Interviewer: The target is the bacterial protein YdeA: MNGTVKSRRPSPLQRRVLIVLAALDAKRPGPVATRDIERVLEQGGDAPVYGPNLRASCRRMEAAGWLRTLRAPNLQLAVELTEAGRGIAEPLFQAEREAETARQRLTDVRRLPLRQTAAGDAVALQLDDDHYTIREAAYVIRPDGSTCLQLTDAGGIRRIKEGDPLQVASWYQTCFDAGLPVTIQVNESRD

The starting design is a 91-residue minibinder: MSREELERLVEELLERLREIVEGESRRSQKYYRTVRRAVRRALEEAGSPEEAAEGIEFHALALAKLLGQEVDELIQKVLRAASSFKERVLA

Modelled complex:
């Protein structure tokens, strides 16, 4: 990890909000109520988000300089992209397309005959943008519910790929489908 | 499906899983509590009912694997609960 470097990255929810706001701004510029963001996500087949979580995320996005929040006469929170927010939203759409391509590549890997599994237990895999040659993987759940994938190469060296539970679940599935020995572990801190 | 309905179904699943491990070893109950926290994080990150259904079902299966060296009947209960949850979300 890059030590004390402050990293300002949108969360998965924030990424979706930025993309939604960019799309709405192209049709009708101006402030958007958070309730309308919920509707757009729902209409697109996305699950609605819990309103207080969305509002809290919007406040964090304002602190990051990506949105401005506006006082609504009816107590509704409304938001509007800043120029900085627009600059982030466009690359996020491109990154979303790249993530979809990566999921397609993982699907393609699932269909490959994996000769290395039979010959030496090591399997070459691509998980998102990273390449690995590994002989086993572990889904690790930490006591606070955070998650990672632990990868062990042919030499026994362990690597950690950090992700939220949905990302790690997807990586685990790819490893399982490729025929790797996989385990699920709970790392408990001292109680 | 509304967010409120999704959250209700998730809490219903978690309660069913708690009942399944009730009376089991302290290790099994610790596994349940840890998986429960991961499920709640997954619910926060999910962008659609489909994503929630897949990701949360995965964690119920993860619990079943963690329990699976102990009692086959326990595993089957967890698998049925996970399947029921997924069907109700995706219906």
């Amino acid at each position: 990890m890059n030590g004390t470097v402050k990293s300002r990255r949108p969360s998965p929810l924030q990424r979706r909000v930025l993309i939604v706001l960019a799309a709405l701004d192209a049709k009708r510029p101006g402030p958007v109520a958070t309730r309308d963001i919920e509707r757009v996500l729902e209409q697109g087949g996305d699950a609605p988000v819990y309103g207080p979580n969305l509002r809290a995320s919007c406040r964090r996005m304002e602190a990051a300089g990506w949105l401005r929040t506006l006082r609504a006469p009816n107590l509704q929170l409304a938001v509007e992209l800043t120029e900085a927010g627009r600059g982030i939203a466009e690359p996020l759409f491109q990154a979303e397309r790249e993530a979809e391509t990566a999921r397609q590549r993982l699907t393609d890997v699932r269909r490959l005959p994996l000769r290395q599994t039979a010959a030496g237990d090591a399997v070459a895999l691509q998980l998102d943008d990273d390449h690995y040659t590994i002989r086993e993987a572990a889904y690790v759940i930490r006591p606070d519910g955070s998650t990672c994938l632990q990868l062990t190469d042919a030499g026994g060296i362990r690597r950690i790929k950090e992700g939220d539970p949905l990302q790690v679940a997807s990586w685990y599935q790819t490893c399982f489908d490729a025929g790797l020995p996989v385990t699920i572990q709970v790392n408990e801190s001292r109680d | 499906m509304s967010r409120e309905e999704l959250e209700r179904l998730v809490e219903e699943l978690l309660e069913r899983l708690r009942e399944i491990v009730e009376g089991e070893s302290r290790r099994s109950q610790k596994y349940y509590r840890t998986v429960r926290r991961a499920v709640r994080r997954a619910l926060e990150e999910a962008g659609s009912p489909e994503e929630a259904a897949e990701g949360i079902e995965f964690h119920a299966l993860a619990l079943a694997k963690l329990l699976g060296q102990e009692v086959d009947e326990l595993i089957q209960k967890v698998l049925r609960a996970a399947s029921s949850f997924k069907e109700r979300v995706l219906a």

How does it sit?

Designer: Helices 2 and 3 form the interface. Binder R37 and R41 grip the target around P143 and D144, F58 and H59 meet target Y139, and Y31, A62 and L66 cover the strand carrying target I184 and V186. Every mutation is in the binder, and any residue numbered above 100 is the target's. Structures and effects on binding alike are computed judgments from predicted interfaces, not measurements.

Interviewer: With that design as the reference, what does S48L+P49Y do?

Designer: Neither loop residue S48 nor P49 in helix 3 has a steady target partner. The mutant ranks worse, with no reliable placement. Serine and proline often help start a helix, so replacing them may disturb the fold.

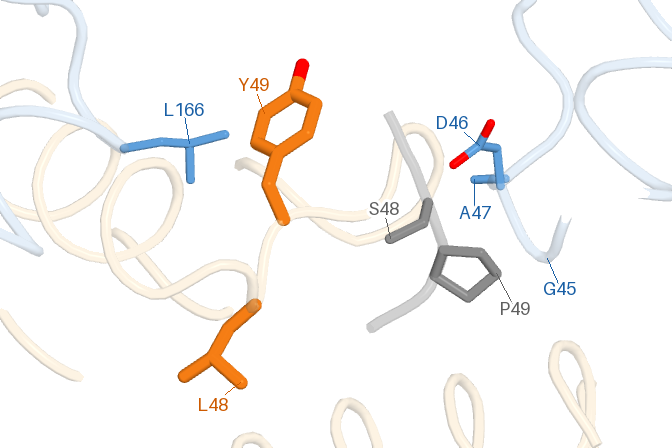
S48L+P49Y is overlaid on the reference pose near target G45, D46, A47 and L166, with old side chains gray, new ones orange and target residues blue. Each close-up shows one of several predicted models, with close polar atoms joined by dashes; the text follows the consensus of the predictions, so the two can differ.

Interviewer: And F58H+H59A?

Designer: In helix 3, F58 lies against target Y139, A169 and Y172, while H59 hydrogen-bonds to Y139 and touches P165. The modelled interaction gets far weaker, and the pose is uncertain. A more polar ring and a lost hydrogen bond could both contribute.

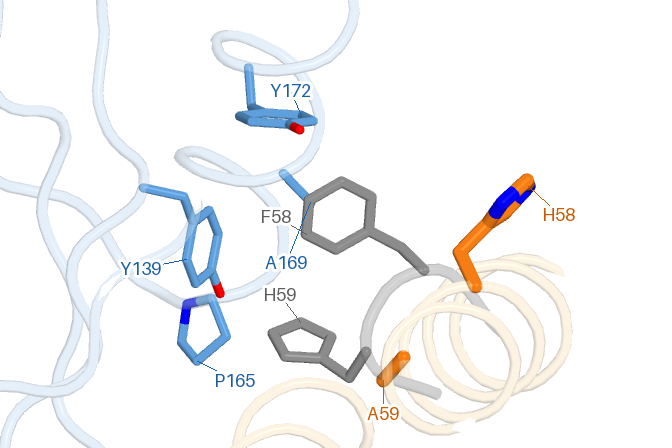
F58H+H59A is overlaid on the reference pose beside target Y139, P165, A169 and Y172.

Interviewer: What about R3Y+S48L?

Designer: R3, in helix 1, lacks steady target contact, like S48. This ranks far worse, without a dependable pose. Both mutants containing S48L suffer, but neither isolates it, and contacts offer no explanation.

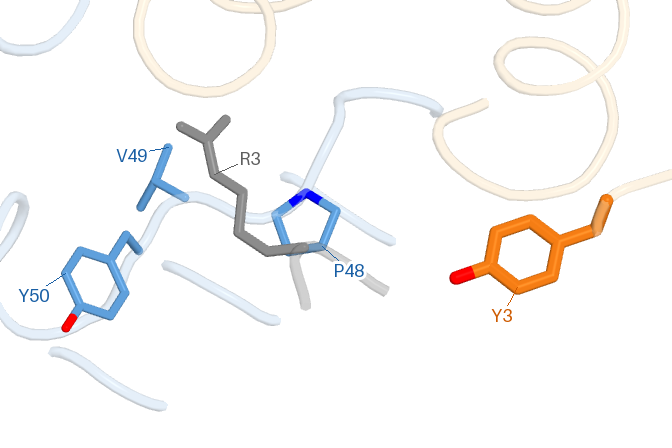
R3Y is overlaid on the reference pose near target P48, V49 and Y50.

Interviewer: How does Q76V+S83D fare?

Designer: Both sit in helix 4, without consistent target partners. The mutant ranks better and becomes the reference. The pose shifts, yet neither new residue makes a steady contact, so the cause is unclear.

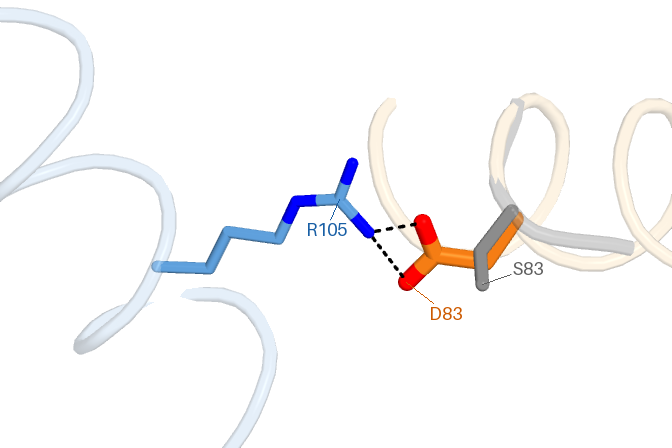
S83D appears near target R105, with the previous binder overlaid on the new pose.

Interviewer: What happens with A38I+A42Y?

Designer: These helix 2 alanines rest against target G145 and L166, respectively. The mutant ranks far worse and cannot be placed with confidence. The helix probably approaches too closely to accommodate both larger side chains.

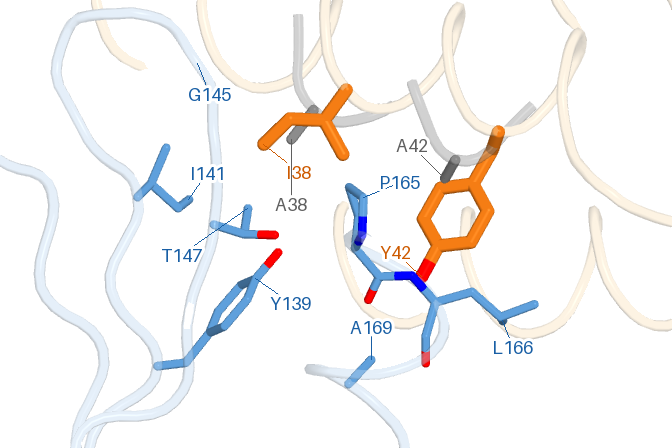
A38I+A42Y is shown with target I141, G145, P165 and L166.

Interviewer: And I75R+L79Q?

Designer: Neither helix 4 residue touches the target steadily. The predicted interaction gets weaker. The replacements find no lasting partners, and binder R27 loses a salt bridge to target E188. Swapping two hydrophobic residues for polar ones may unsettle the helical bundle.

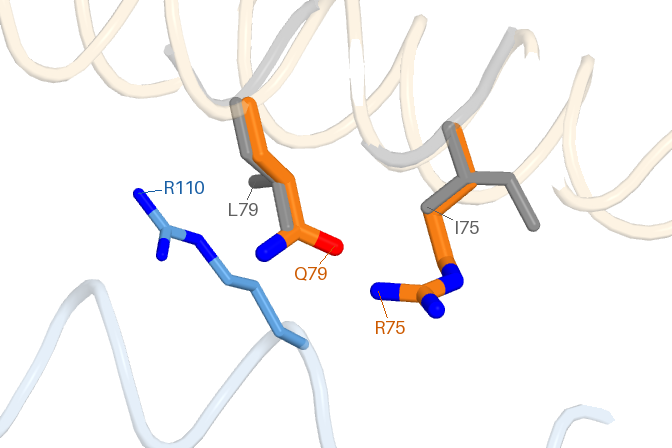
I75R+L79Q appears near target R110, with the previous binder overlaid on the new pose.

Interviewer: What about T34F+I75Y?

Designer: T34, in helix 2, touches target I141, P143 and V186, while I75 has no regular partner. This ranks better and is carried forward. F34 spreads across R142, P143, V186 and E188, and Y75 reaches R110. The broad rings probably cover more surface, though their contributions can't be separated. The R27 salt bridge disappears here too, so it seems dispensable.

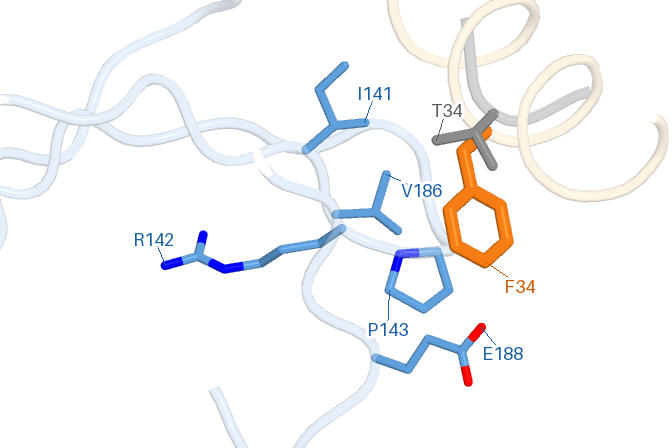
T34F is shown with target I141, R142, P143, V186 and E188.

Interviewer: How does K65L+L79M compare?

Designer: K65, in helix 3, leans on target I184, and L79 has no stable contact. The mutant ranks far worse. L65 meets R110, P113 and L114 instead, M79 touches L106, and F34 gains I141. Leaving I184 may be costly, and new contacts need not mean a better fit.

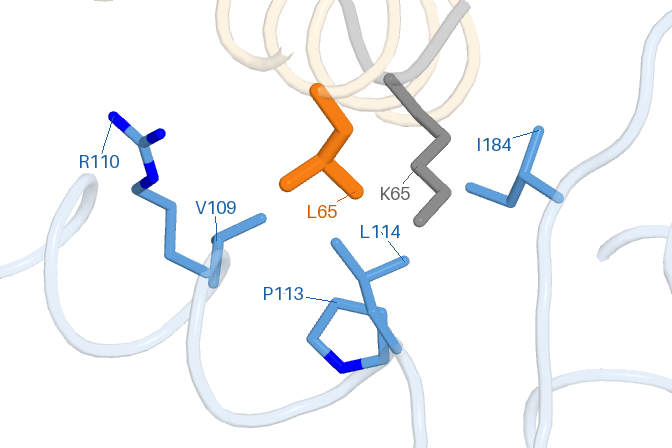
K65L is shown with target R110, P113, L114 and I184.

Interviewer: And H59F+R80V?

Designer: H59 hydrogen-bonds to target Y139 and touches P165, whereas R80, in helix 4, has no steady partner. The computed interaction becomes much weaker, with no trustworthy pose. Phenylalanine keeps a ring but cannot form that hydrogen bond, a plausible cause, although R80V may contribute.

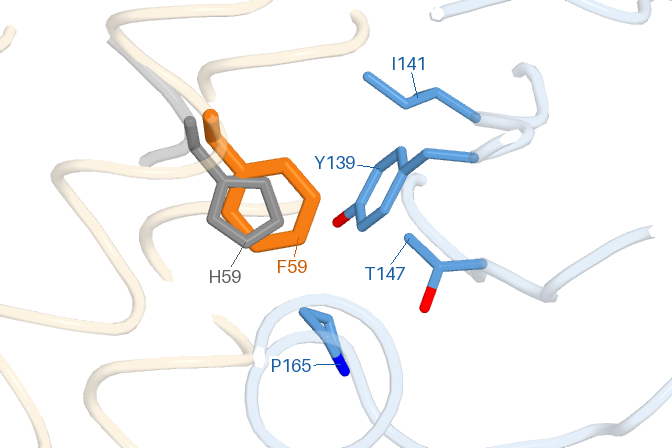
H59F is overlaid on the reference pose beside target Y139, I141, T147 and P165.

Interviewer: What does F34K+R41E do?

Designer: F34 covers the patch around target P143 and V186. R41, also in helix 2, forms a salt bridge with D144 and hydrogen-bonds to its backbone. The mutant ranks far worse, its placement unresolved. Glutamate probably repels D144, while lysine gives up the aromatic surface.

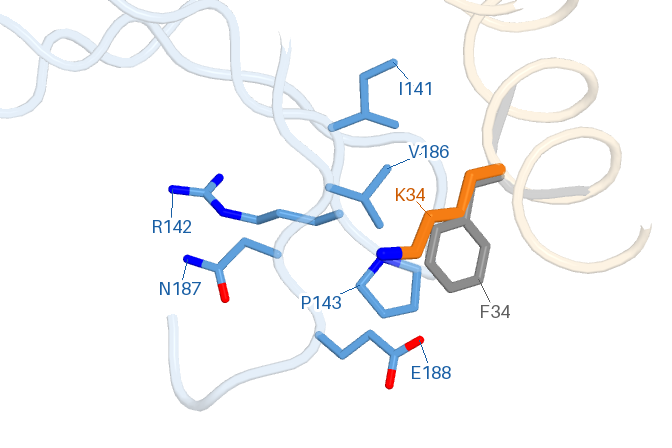
F34K is overlaid on the reference pose beside target R142, P143, V186 and E188.

Interviewer: And K30E+Y75K?

Designer: K30, in helix 2, pairs with negatively charged target E188, and Y75 rests on R110. Predicted binding is far weaker, and no reliable pose emerges. Each mutation could bring like charges together: glutamate by E188, lysine by R110.

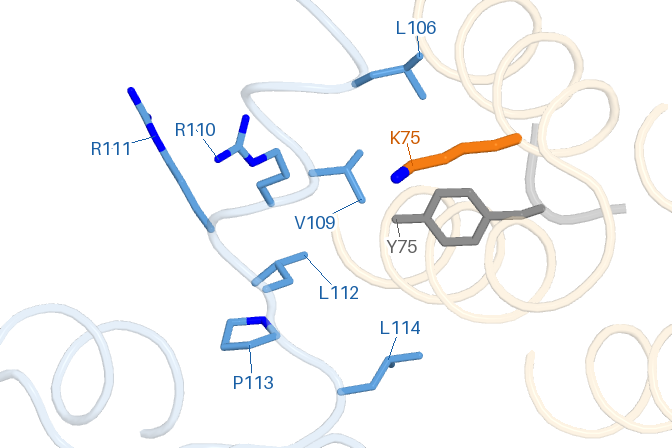
Y75K is shown with target L106, V109, R110 and L112.

Interviewer: What about R37H+L61I?

Designer: R37, in helix 2, hydrogen-bonds to the backbone of target P143 and touches D144. L61, in helix 3, grazes V109. This ranks worse. H37 keeps both contacts and I61 meets R110, so the contacts don't readily explain it. Losing positive charge near D144 might matter.

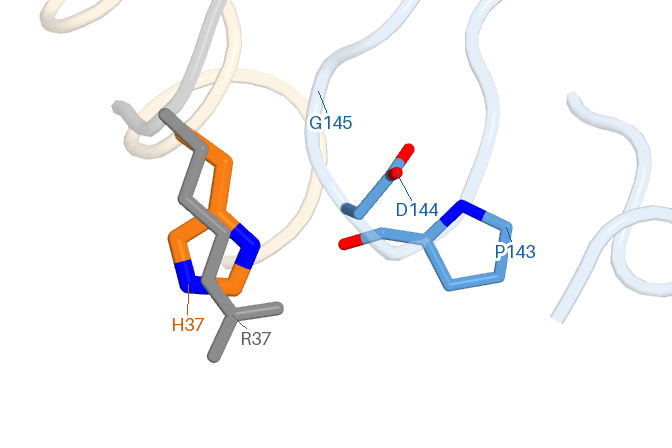
R37H is shown with target P143, D144 and G145.

Interviewer: How does F58L+L61K fare?

Designer: F58 nestles among target Y139, A169 and Y172, while L61 just brushes V109. The mutant ranks far worse and has no convincing placement. Leucine may fill that aromatic site poorly, and lysine may bring charge into hydrophobic surroundings.

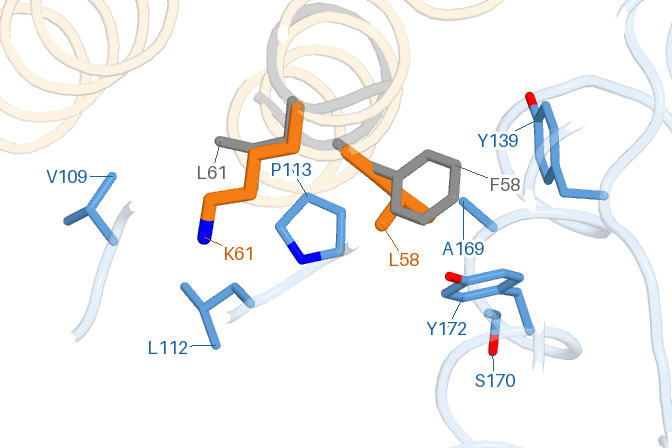
F58L+L61K is overlaid on the reference pose beside target V109, L112, Y139, A169 and Y172.

Interviewer: And E51V+H59L?

Designer: E51, in helix 3, touches target L166, and H59 has its hydrogen bond to Y139. The modelled interaction gets far weaker. V51 still meets L166, and L59 contacts Y139, I141 and P165, without the hydrogen bond. The pose shifts: A42 gains P165, while R41 loses it and both bonds to D144. Hydrophobic contact alone seems a poor substitute for histidine, though E51V could share the blame.

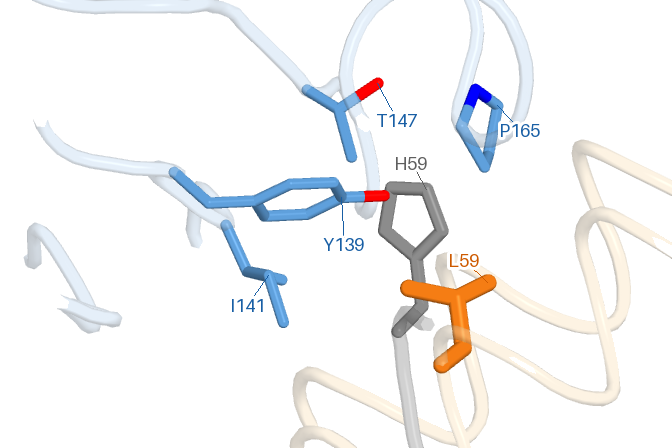
H59L is shown with target Y139, I141, T147 and P165.

Interviewer: What happens with K65V+L79A?

Designer: K65 lies on target I184, and L79 has no steady partner. The mutant ranks better, making it the reference. V65 stays on I184, and A79 skims V109. F34 gains I141, A62 reaches Y139, and H59 adds a hydrogen bond to the P165 backbone, although binder D83 loses a salt bridge that the previous reference makes with R105. Compared with leucine and methionine, these smaller residues may let the helices settle closer.

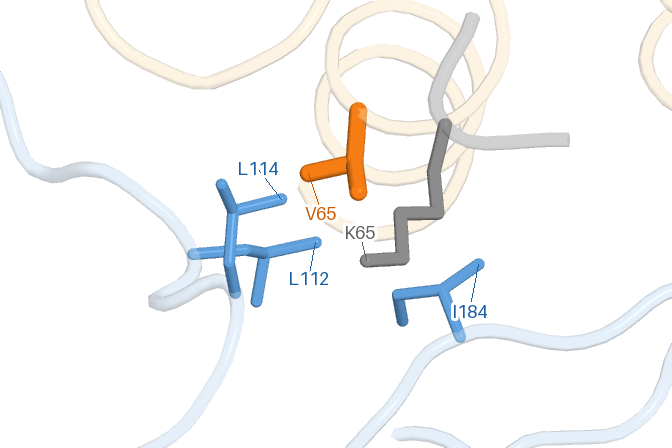
K65V is shown with target L112, L114 and I184.

Interviewer: And R41H+Q69Y?

Designer: R41 bonds to target D144 and touches G145, S146 and P165, while loop residue Q69 has no consistent contact. The ranking is essentially unchanged, so the reference stays. H41 rests on D164 and P165, Y69 finds no steady partner, and L61 gains R110. The new packing may offset the lost D144 bonds.

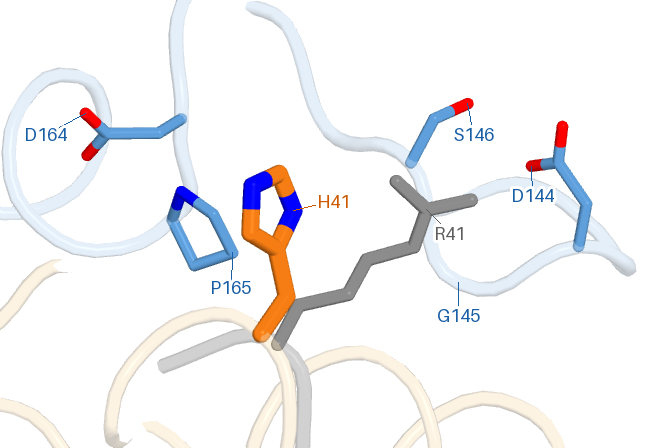
R41H is shown with target D144, G145, S146, D164 and P165.

Interviewer: Which design ranks best overall?

Designer: The one carrying T34F+K65V+I75Y+Q76V+L79A+S83D, which ranks far better than the start and has a confidently predicted interface: MSREELERLVEELLERLREIVEGESRRSQKYYRFVRRAVRRALEEAGSPEEAAEGIEFHALALAVLLGQEVDELYVKVARAADSFKERVLA

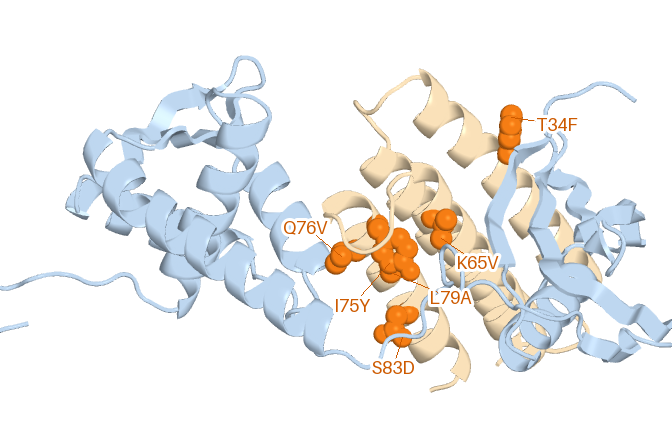
The final complex shows the target in pale blue, the binder in pale orange and side chains differing from the start as orange spheres.

Interviewer: So what does this target want from a binder?

Designer: The mutations come in pairs, so individual preferences are inferences. On helix 3, the predictions favor aromatic F58 against target Y139 and Y172, hydrogen-bonding H59 beside Y139 and P165, and compact V65 on I184, with A62 and L66 completing that hydrophobic patch. On helix 2, they favor an aromatic ring at 34, small residues at 38 and 42, and positive K30, R37 and R41 facing target E188 and D144, though histidine appears tolerable at 41. On helix 4, they lean toward tyrosine at 75 and alanine at 79. They disfavor acidic residues facing E188 or D144, positive charge at 75, a nonpolar residue at 59, and added bulk where helix 2 lies close or helix 3 begins.